# A helical minibinder against the Tdi1 C-terminal domain

The surface covered by this binder was a hydrophobic patch with a polar rim, formed by a helix near the target's C terminus, a neighbouring strand and a stretch carrying a proline and a phenylalanine. The target was a T6SS immunity protein Tdi1 C-terminal domain-containing protein from Pseudomonadota.

Target sequence: MTTLTWSDIFIDASLLDTSGLLANWPKTMTGKMRALGCSAFGDLYFERQNGHIERLDLLEGGTHIIASDIEEFQIMMNSPEWQETNLLTEGMCLLKEKGVERGANQFYGFAPHPAFVGRIDWANAIALDANVWHSICAQILDGNE

Starting binder, 63 residues: MSKEKFKKKVENLIKLMKKSSPSDKEKLAILEFMLSFLKEYAKDNPELKKIGEDALKKAEAML

In silico complex, binder last:
């Protein structure tokens, strides 16, 4: 039976080189923001100056408003349904059962990237250095409009 | 994709092989990504194919 802790599914920004990660996304990530943390798959959650909470999507690109403020975000983060949708907790359980572990400065990535496959294929999951995964994703997704 | 944009993105992937000091698994993942990227964006464009093949040769030499 696989059990997930909060630190398995959400990595606080204080544990990451967020300025280094952001440097990969010069076209997508503009303006002032405060990094909050990342999913285990590298999606970056951050607060805008107006208080909105947004997510940088490493699989489809772009940013999305997900909460109107930090208080709403904190409530949402406690929801199992939100966690599955945004942090992919069922897939996390599968990876842990298969022994696919990640280190402190790593994200779960996919080789090949799901954009080339058309879906998430969990057999392709691999732990990668956080910056390596962000750089790969940004080559597909940053500024391709 | 424009030639200039394609070349820059491919060069960024080459830099990733060098600067991050990636593990052997990470190097193979970057190479797999480069192959997928070239297949998608250099398809039917001989000039982009040449740029991409030259870049793959450089990346393979880093293994």
């Amino acid at each position: 039976m696989t059990t997930l802790t909060w630190s398995d599914i959400f990595i606080d920004a204080s544990l990451l080189d967020t300025s280094g990660l952001l440097a990969n996304w010069p076209k997508t990530m503009t303006g002032k923001m405060r990094a909050l943390g990342c999913s285990a798959f590298g999606d970056l959650y951050f607060e805008r100056q107006n208080g909105h909470i947004e997510r940088l999507d490493l699989l489809e690109g772009g940013t999305h408003i997900i909460a109107s403020d930090i208080e709403e975000f904190q409530i949402m983060m406690n929801s199992p349904e939100w966690q599955e949708t945004n942090l992919l907790t069922e897939g996390m359980c599968l990876l842990k059962e298969k022994g696919v572990e990640r280190g402190a400065n790593q994200f779960y990535g996919f080789a090949p990237h799901p954009a080339f496959v058309g879906r998430i294929d969990w057999a392709n999951a691999i732990a990668l250095d956080a910056n390596v995964w962000h750089s790969i994703c940004a080559q597909i997704l940053d500024g391709n409009e | 994709m424009s030639k200039e944009k394609f070349k820059k993105k491919v060069e960024n992937l080459i830099k990733l092989m060098k600067k991050s000091s990636p593990s052997d698994k990470e190097k193979l993942a970057i190479l797999e990504f480069m192959l997928s990227f070239l297949k998608e964006y250099a398809k039917d464009n001989p000039e982009l194919k040449k740029i991409g093949e030259d870049a793959l040769k450089k990346a393979e030499a880093m293994l």

All structures and changes in binding were computed, not measured at the bench. Below, residues numbered above 100 belong to the target, and the rest to the binder unless stated.

Binder helix 1 ran along the target helix bearing V132, S135 and Q139, while helix 2 reached from the strand at I126 and L128 across I136 to F116. Each mutant was compared with the parent sequence, the best design up to that point.

## Helix 2, from the strand to F116

K25H/S36A changed a lysine resting on I126 and a serine against F116. Predicted binding was weaker. A36 still met F116, but H25 only grazed I126 and E32 left P112, which suggested looser packing along this edge.

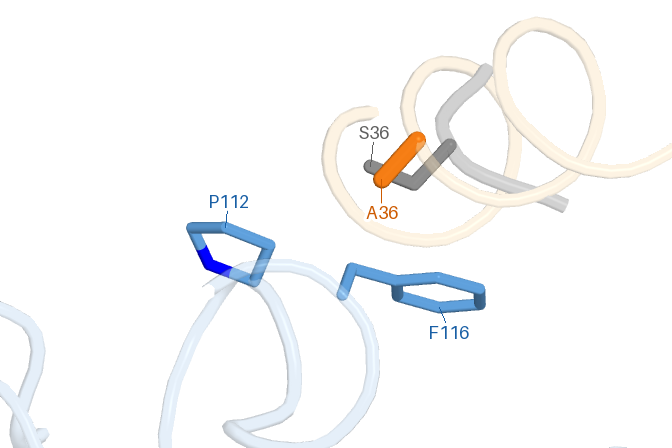
S36A beside target P112 and F116, with the old side chain gray, the new one orange and target residues blue. The close-ups each come from a single predicted structure, whose polar contacts are dashed; only those that persist from model to model count as bonds in the text.

N12T/A29L replaced an asparagine hydrogen-bonded to Q139 and an alanine just within reach of A111 and L128. The pair was predicted to be deleterious. L29 packed against A111, I126 and L128, but T12 lacked the hydrogen bond and F37 came off F116, losses that may have outweighed the gain.

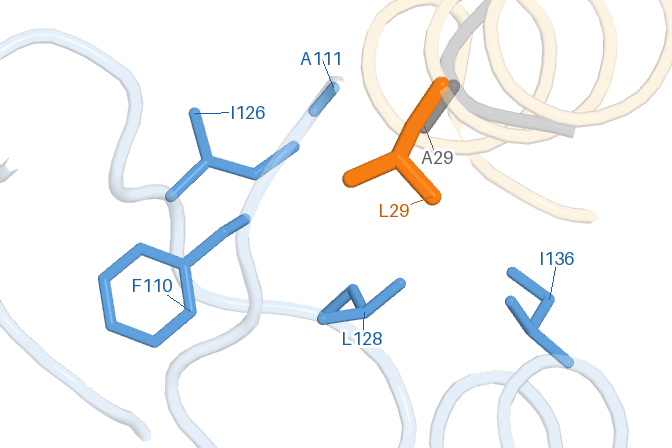
A29L among target A111, I126 and L128.

K25L/E26I altered the lysine on I126 and a glutamate that lay on L128 and hydrogen-bonded to the D129 backbone. It was inferior by the score. L25 kept I126, and I26 touched L128, D129 and V132, but the added hydrophobic surface apparently did not repay the lost hydrogen bond.

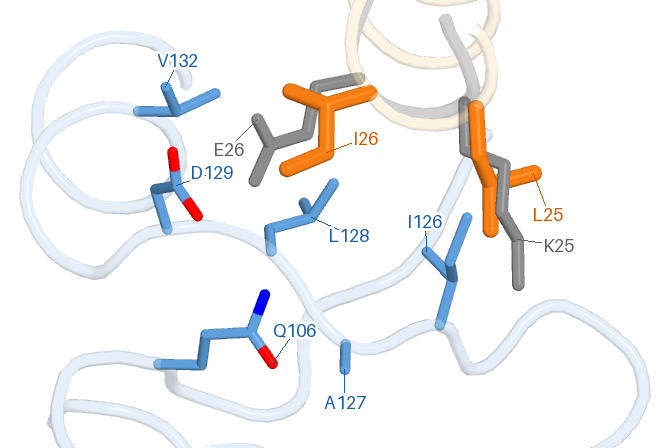
K25L/E26I facing target I126, L128, D129 and V132.

K25A/S36I, again at the contacts with I126 and F116, gave weaker predicted binding. I36 reached both P112 and F116, yet E32 and F37 lost those respective partners, perhaps displaced by the branched side chain. A25 made no lasting contact.

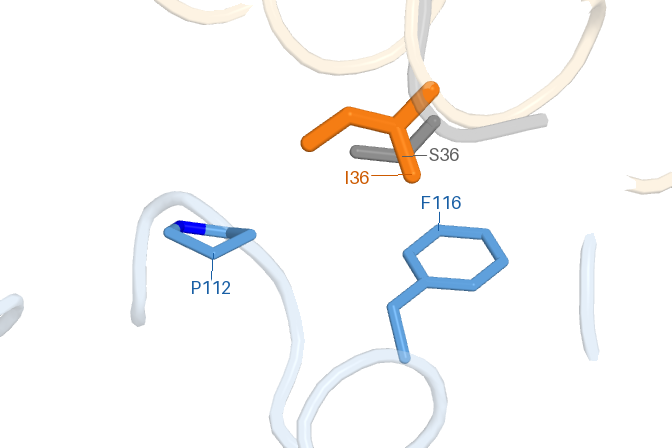
S36I next to target P112 and F116.

## The central patch around I136

F33I/S36R changed a phenylalanine spanning F116, I136, Q139 and I140, along with the serine on F116. It was predicted to be beneficial and became the parent sequence. I33 retained all but Q139, and R36 lay against F116. I30 now reached I136 and F37 took up Q139, so the smaller residue at 33 may have let its neighbours settle in, though neither mutation was tested alone.

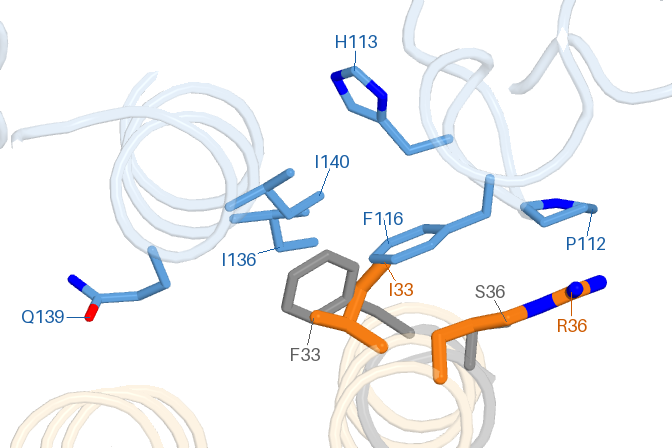
F33I/S36R with target F116, I136, Q139 and I140.

L16D/R36D put aspartates in place of a leucine on V132 and S135 and the arginine on F116. Predicted binding was stronger, and both were carried forward. D16 hydrogen-bonded to S135 while touching V132 and I136, and D36 stayed on F116. K9 gained hydrogen bonds to the backbone of A138 and D142, suggesting that helix 1 had found a better polar fit.

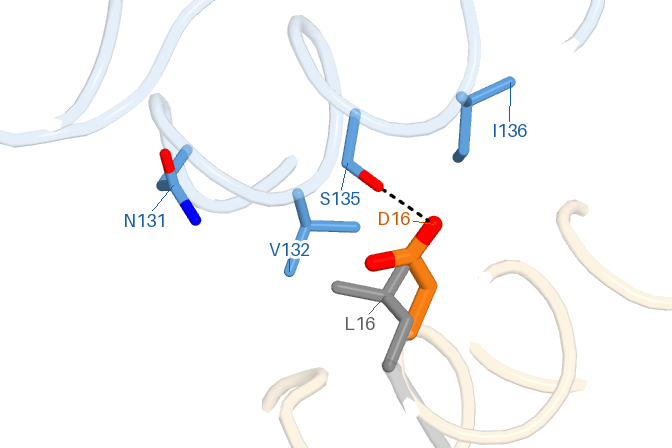
L16D beside target V132, S135 and I136.

## The Q139 helix and its flanks

N12T/K25P changed the hydrogen-bond partner of Q139 and the lysine on I126. The mutant was far inferior by the score. T12 touched Q139 without bonding, P25 scarcely reached I126, and K9 lost its bonds to A138 and D142. Proline, lacking a backbone amide hydrogen, may also have disturbed helix 2.

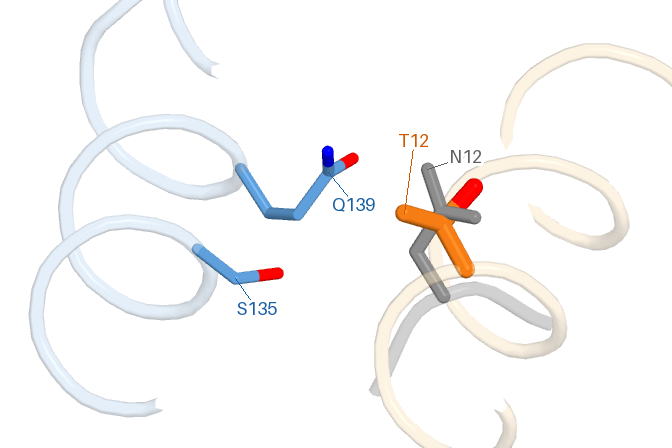
N12T near target S135 and Q139.

N12T/I30V paired the same mutation at Q139 with a shortening of the isoleucine on I136. Predicted binding was much weaker. V30 left I136 and merely brushed V132, while the same hydrogen bonds from positions 12 and 9 disappeared. Both polar and hydrophobic losses could have contributed.

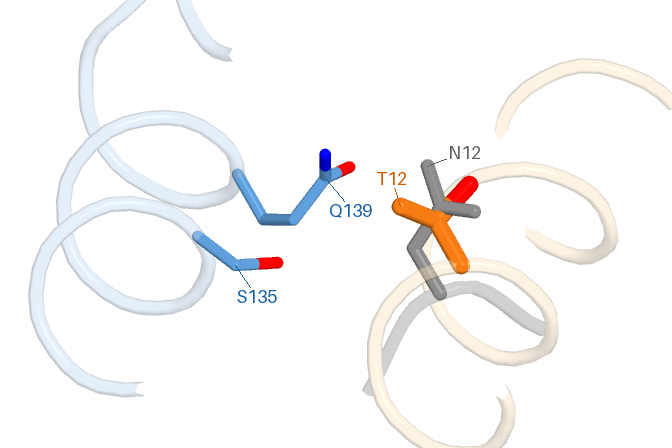
N12T with target S135 and Q139.

K25E/D36A, at the residues touching I126 and F116, was predicted to be deleterious. Both contacts survived, so local packing did not explain the result. Farther away, S20 gained a hydrogen bond to D129, but K9 lost those to A138 and N144, which may have mattered more.

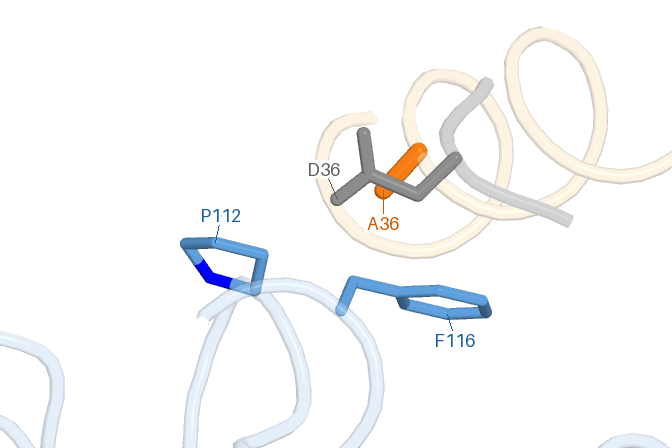
D36A beside target P112 and F116.

K9S/I30V shortened the isoleucine on I136 and a lysine that hydrogen-bonded to N144 and the backbone of A138, Q139 and D142. By the score it was greatly inferior. S9 bonded only to Q139, and V30 made only glancing contacts. Serine was probably too short to reach the other carbonyls at the end of the target helix.

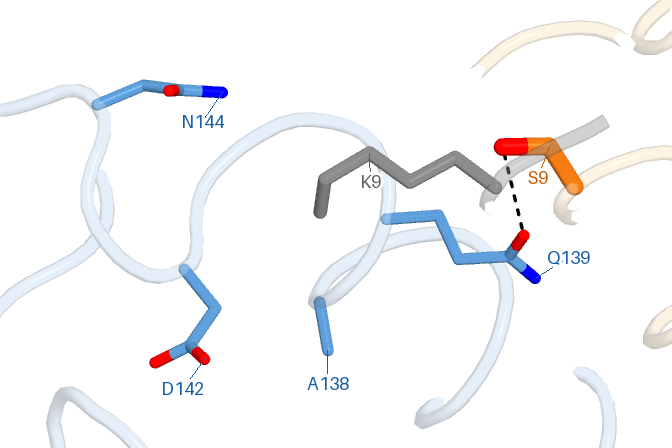
K9S facing target A138, Q139, D142 and N144.

K5E/I30L reversed the charge of a lysine bonded to the G143 backbone and reshaped the side chain on I136. Predicted binding fell sharply. E5 formed a salt bridge with target K27 and L30 kept I136, but the G143 bond was gone, as were K9's bonds to A138 and N144. The new ion pair seemed a poor substitute.

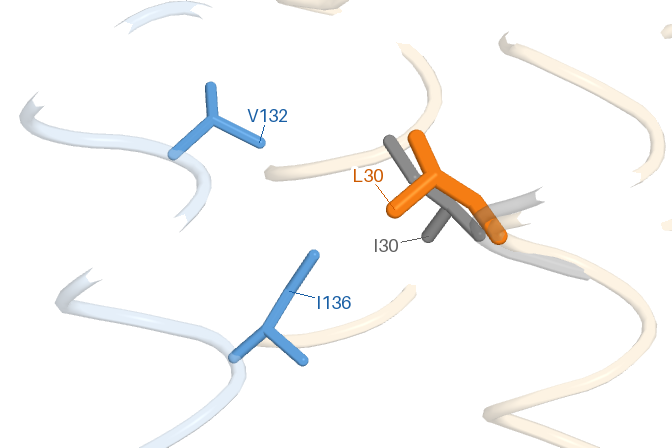
I30L next to target V132 and I136.

## The pocket between A111 and I136

M1E/I33A changed the methionine lying on N144 and the isoleucine now between A111 and I136. It was predicted to be strongly deleterious. The binder could not be placed reliably, so there were no contacts to interpret, although alanine plausibly left a cavity.

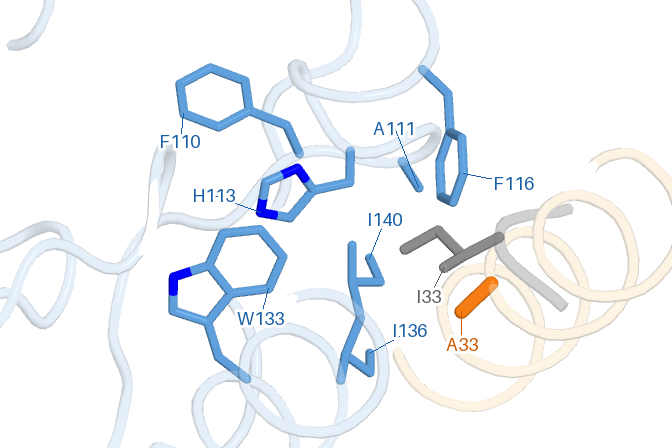
I33A among target A111, F116, I136 and I140.

D16W/I33W introduced tryptophans for that same isoleucine and the aspartate bonded to S135. Predicted binding was far weaker, and the binder's position was again uncertain. Either ring may have been too bulky for its site.

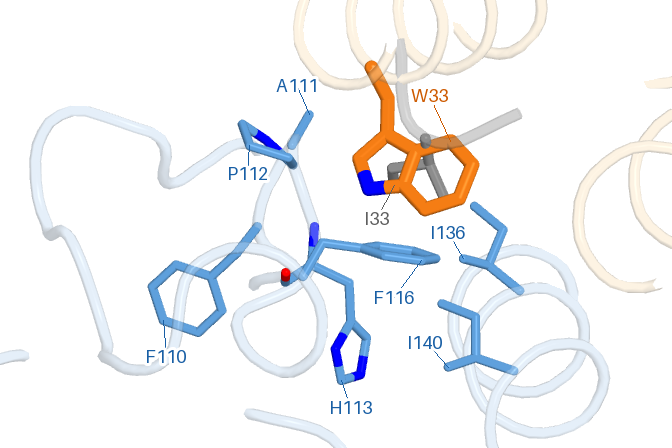
I33W among target A111, P112, F116 and I136.

## Helix 1 along S135 and Q139

N12T/S20P altered the asparagine on Q139 and a loop serine that skimmed V132. This mutant was markedly inferior by the score. T12 again lacked the hydrogen bond, P20 had no stable partner and D16 lost I136, possibly because a stiffer loop shifted helix 1.

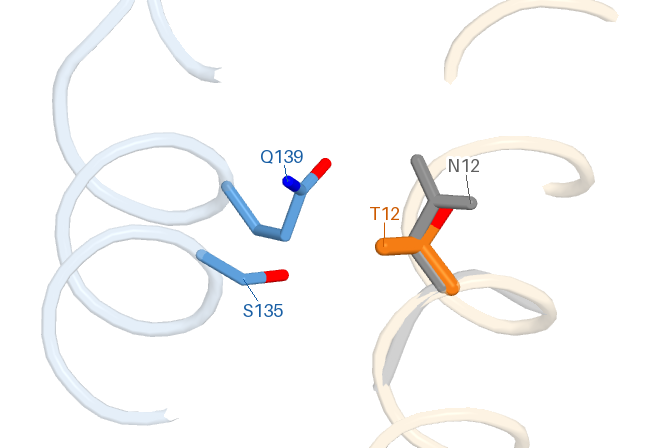
N12T alongside target S135 and Q139.

D16L/Y41M restored leucine in place of the aspartate bonded to S135, and replaced a tyrosine that touched N144 and bonded to the I140 backbone. Much weaker binding was predicted. L16 lay on V132 and S135, while M41 made no consistent contact. Neither side chain could supply the former hydrogen bond, a likely cost.

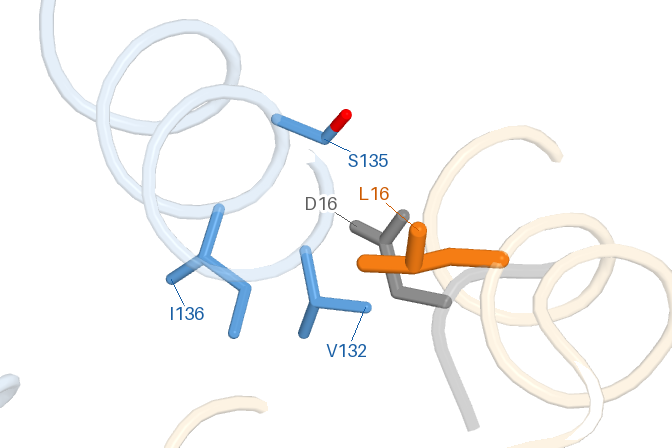
D16L beside target V132, S135 and I136.

K5V/N12T changed the side chains bonded to the G143 backbone and to Q139. The combination was predicted to be highly deleterious. V5 lost touch with the target and T12 kept only its packing, probably leaving helix 1 poorly anchored.

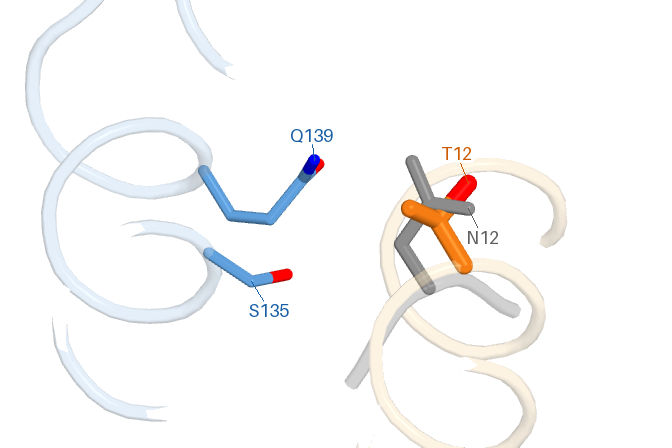
N12T opposite target S135 and Q139.

## The P112 loop and the interface rim

K8R/E32Q changed a lysine with no regular target partner and a glutamate on P112. It was superior by the score and became the parent sequence. R8 likewise stayed clear of the target, Q32 touched A111 as well as P112, and S20 gained a hydrogen bond to D129. A neutral amide may have suited this nonpolar loop better than a carboxylate, but an indirect effect of R8 could not be excluded.

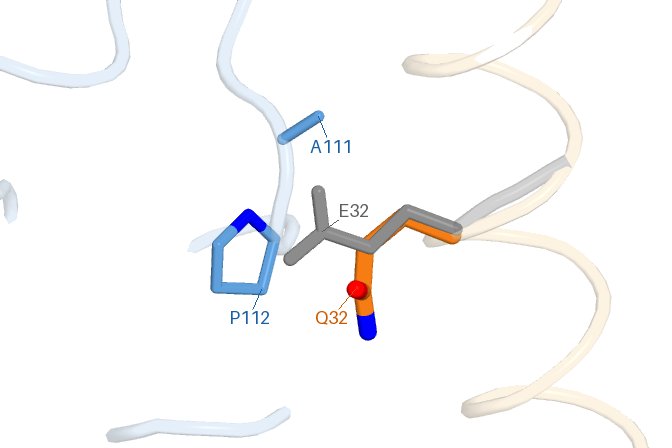
E32Q next to target A111 and P112.

K9S/F37V shortened the lysine bonded around the end of the target helix and a phenylalanine covering Q139 and I140. Predicted binding was far weaker, with no dependable placement of the binder. Removing polar and hydrophobic support from the same region was a plausible cause.

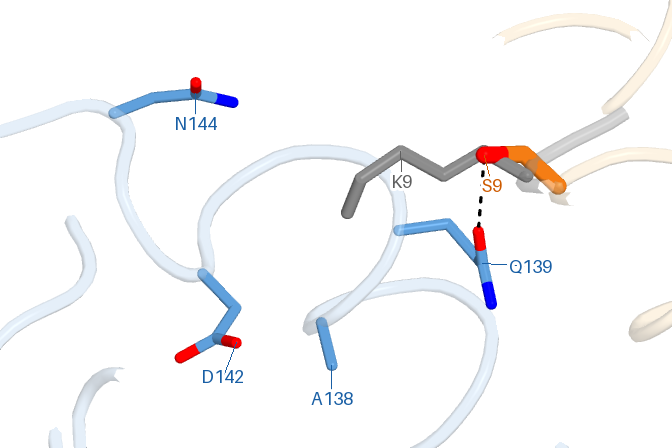
K9S with target A138, Q139, D142 and N144.

A29I/E40Q enlarged the alanine on I126 and neutralized a glutamate on F116. It proved far inferior by the score. I29 added A111 and Q40 kept F116, but I33 lost A111 and S20 its bond to D129. As with leucine earlier, bulk at 29 may have gained contacts at the expense of other residues.

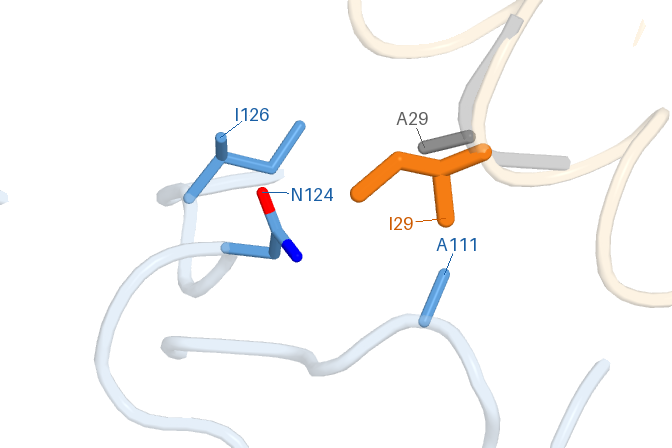
A29I among target A111, N124 and I126.

## The whole interface

The best design carried K8R/L16D/E32Q/F33I/S36D, and its predicted binding was far stronger than that of the start.

Final sequence: MSKEKFKRKVENLIKDMKKSSPSDKEKLAILQIMLDFLKEYAKDNPELKKIGEDALKKAEAML

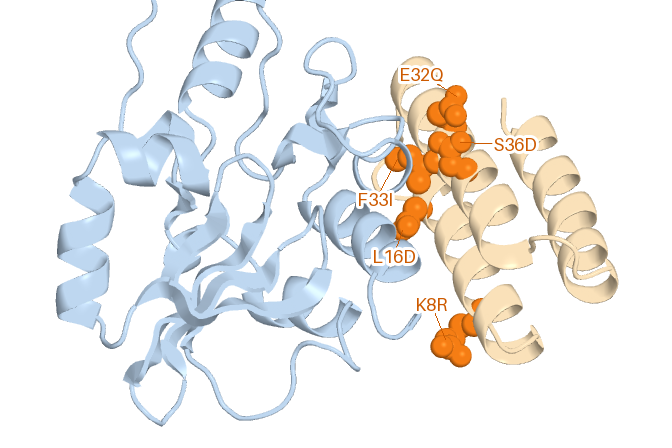
The final complex, with the target pale blue, the binder pale orange and side chains that differ from the start as orange spheres.

Because mutations came in pairs, preferences at single positions remained inferences. On helix 1, the predictions favored hydrogen-bonding side chains: lysines at 5 and 9 for the backbone around the end of the target helix, aspartate at 16 for S135, and asparagine at 12 against Q139. Every mutant containing N12T was inferior by the score, although the best design kept N12 without its hydrogen bond, so shape or helix stability may also have mattered.

On helix 2, they favored a closely fitted hydrophobic centre, with alanine at 29, isoleucines at 30 and 33 against I136, and phenylalanine at 37 over Q139 and I140. Around it they favored K25 and E26 on the strand, Q32 by P112, D36 and E40 by F116, and Y41 bonded to the I140 backbone. The changes to avoid, on these predictions, were shortening K9 or I30, enlarging A29, placing alanine or tryptophan at 33, adding prolines near the turn between the helices, and trading hydrogen bonds at the rim for hydrophobic contact.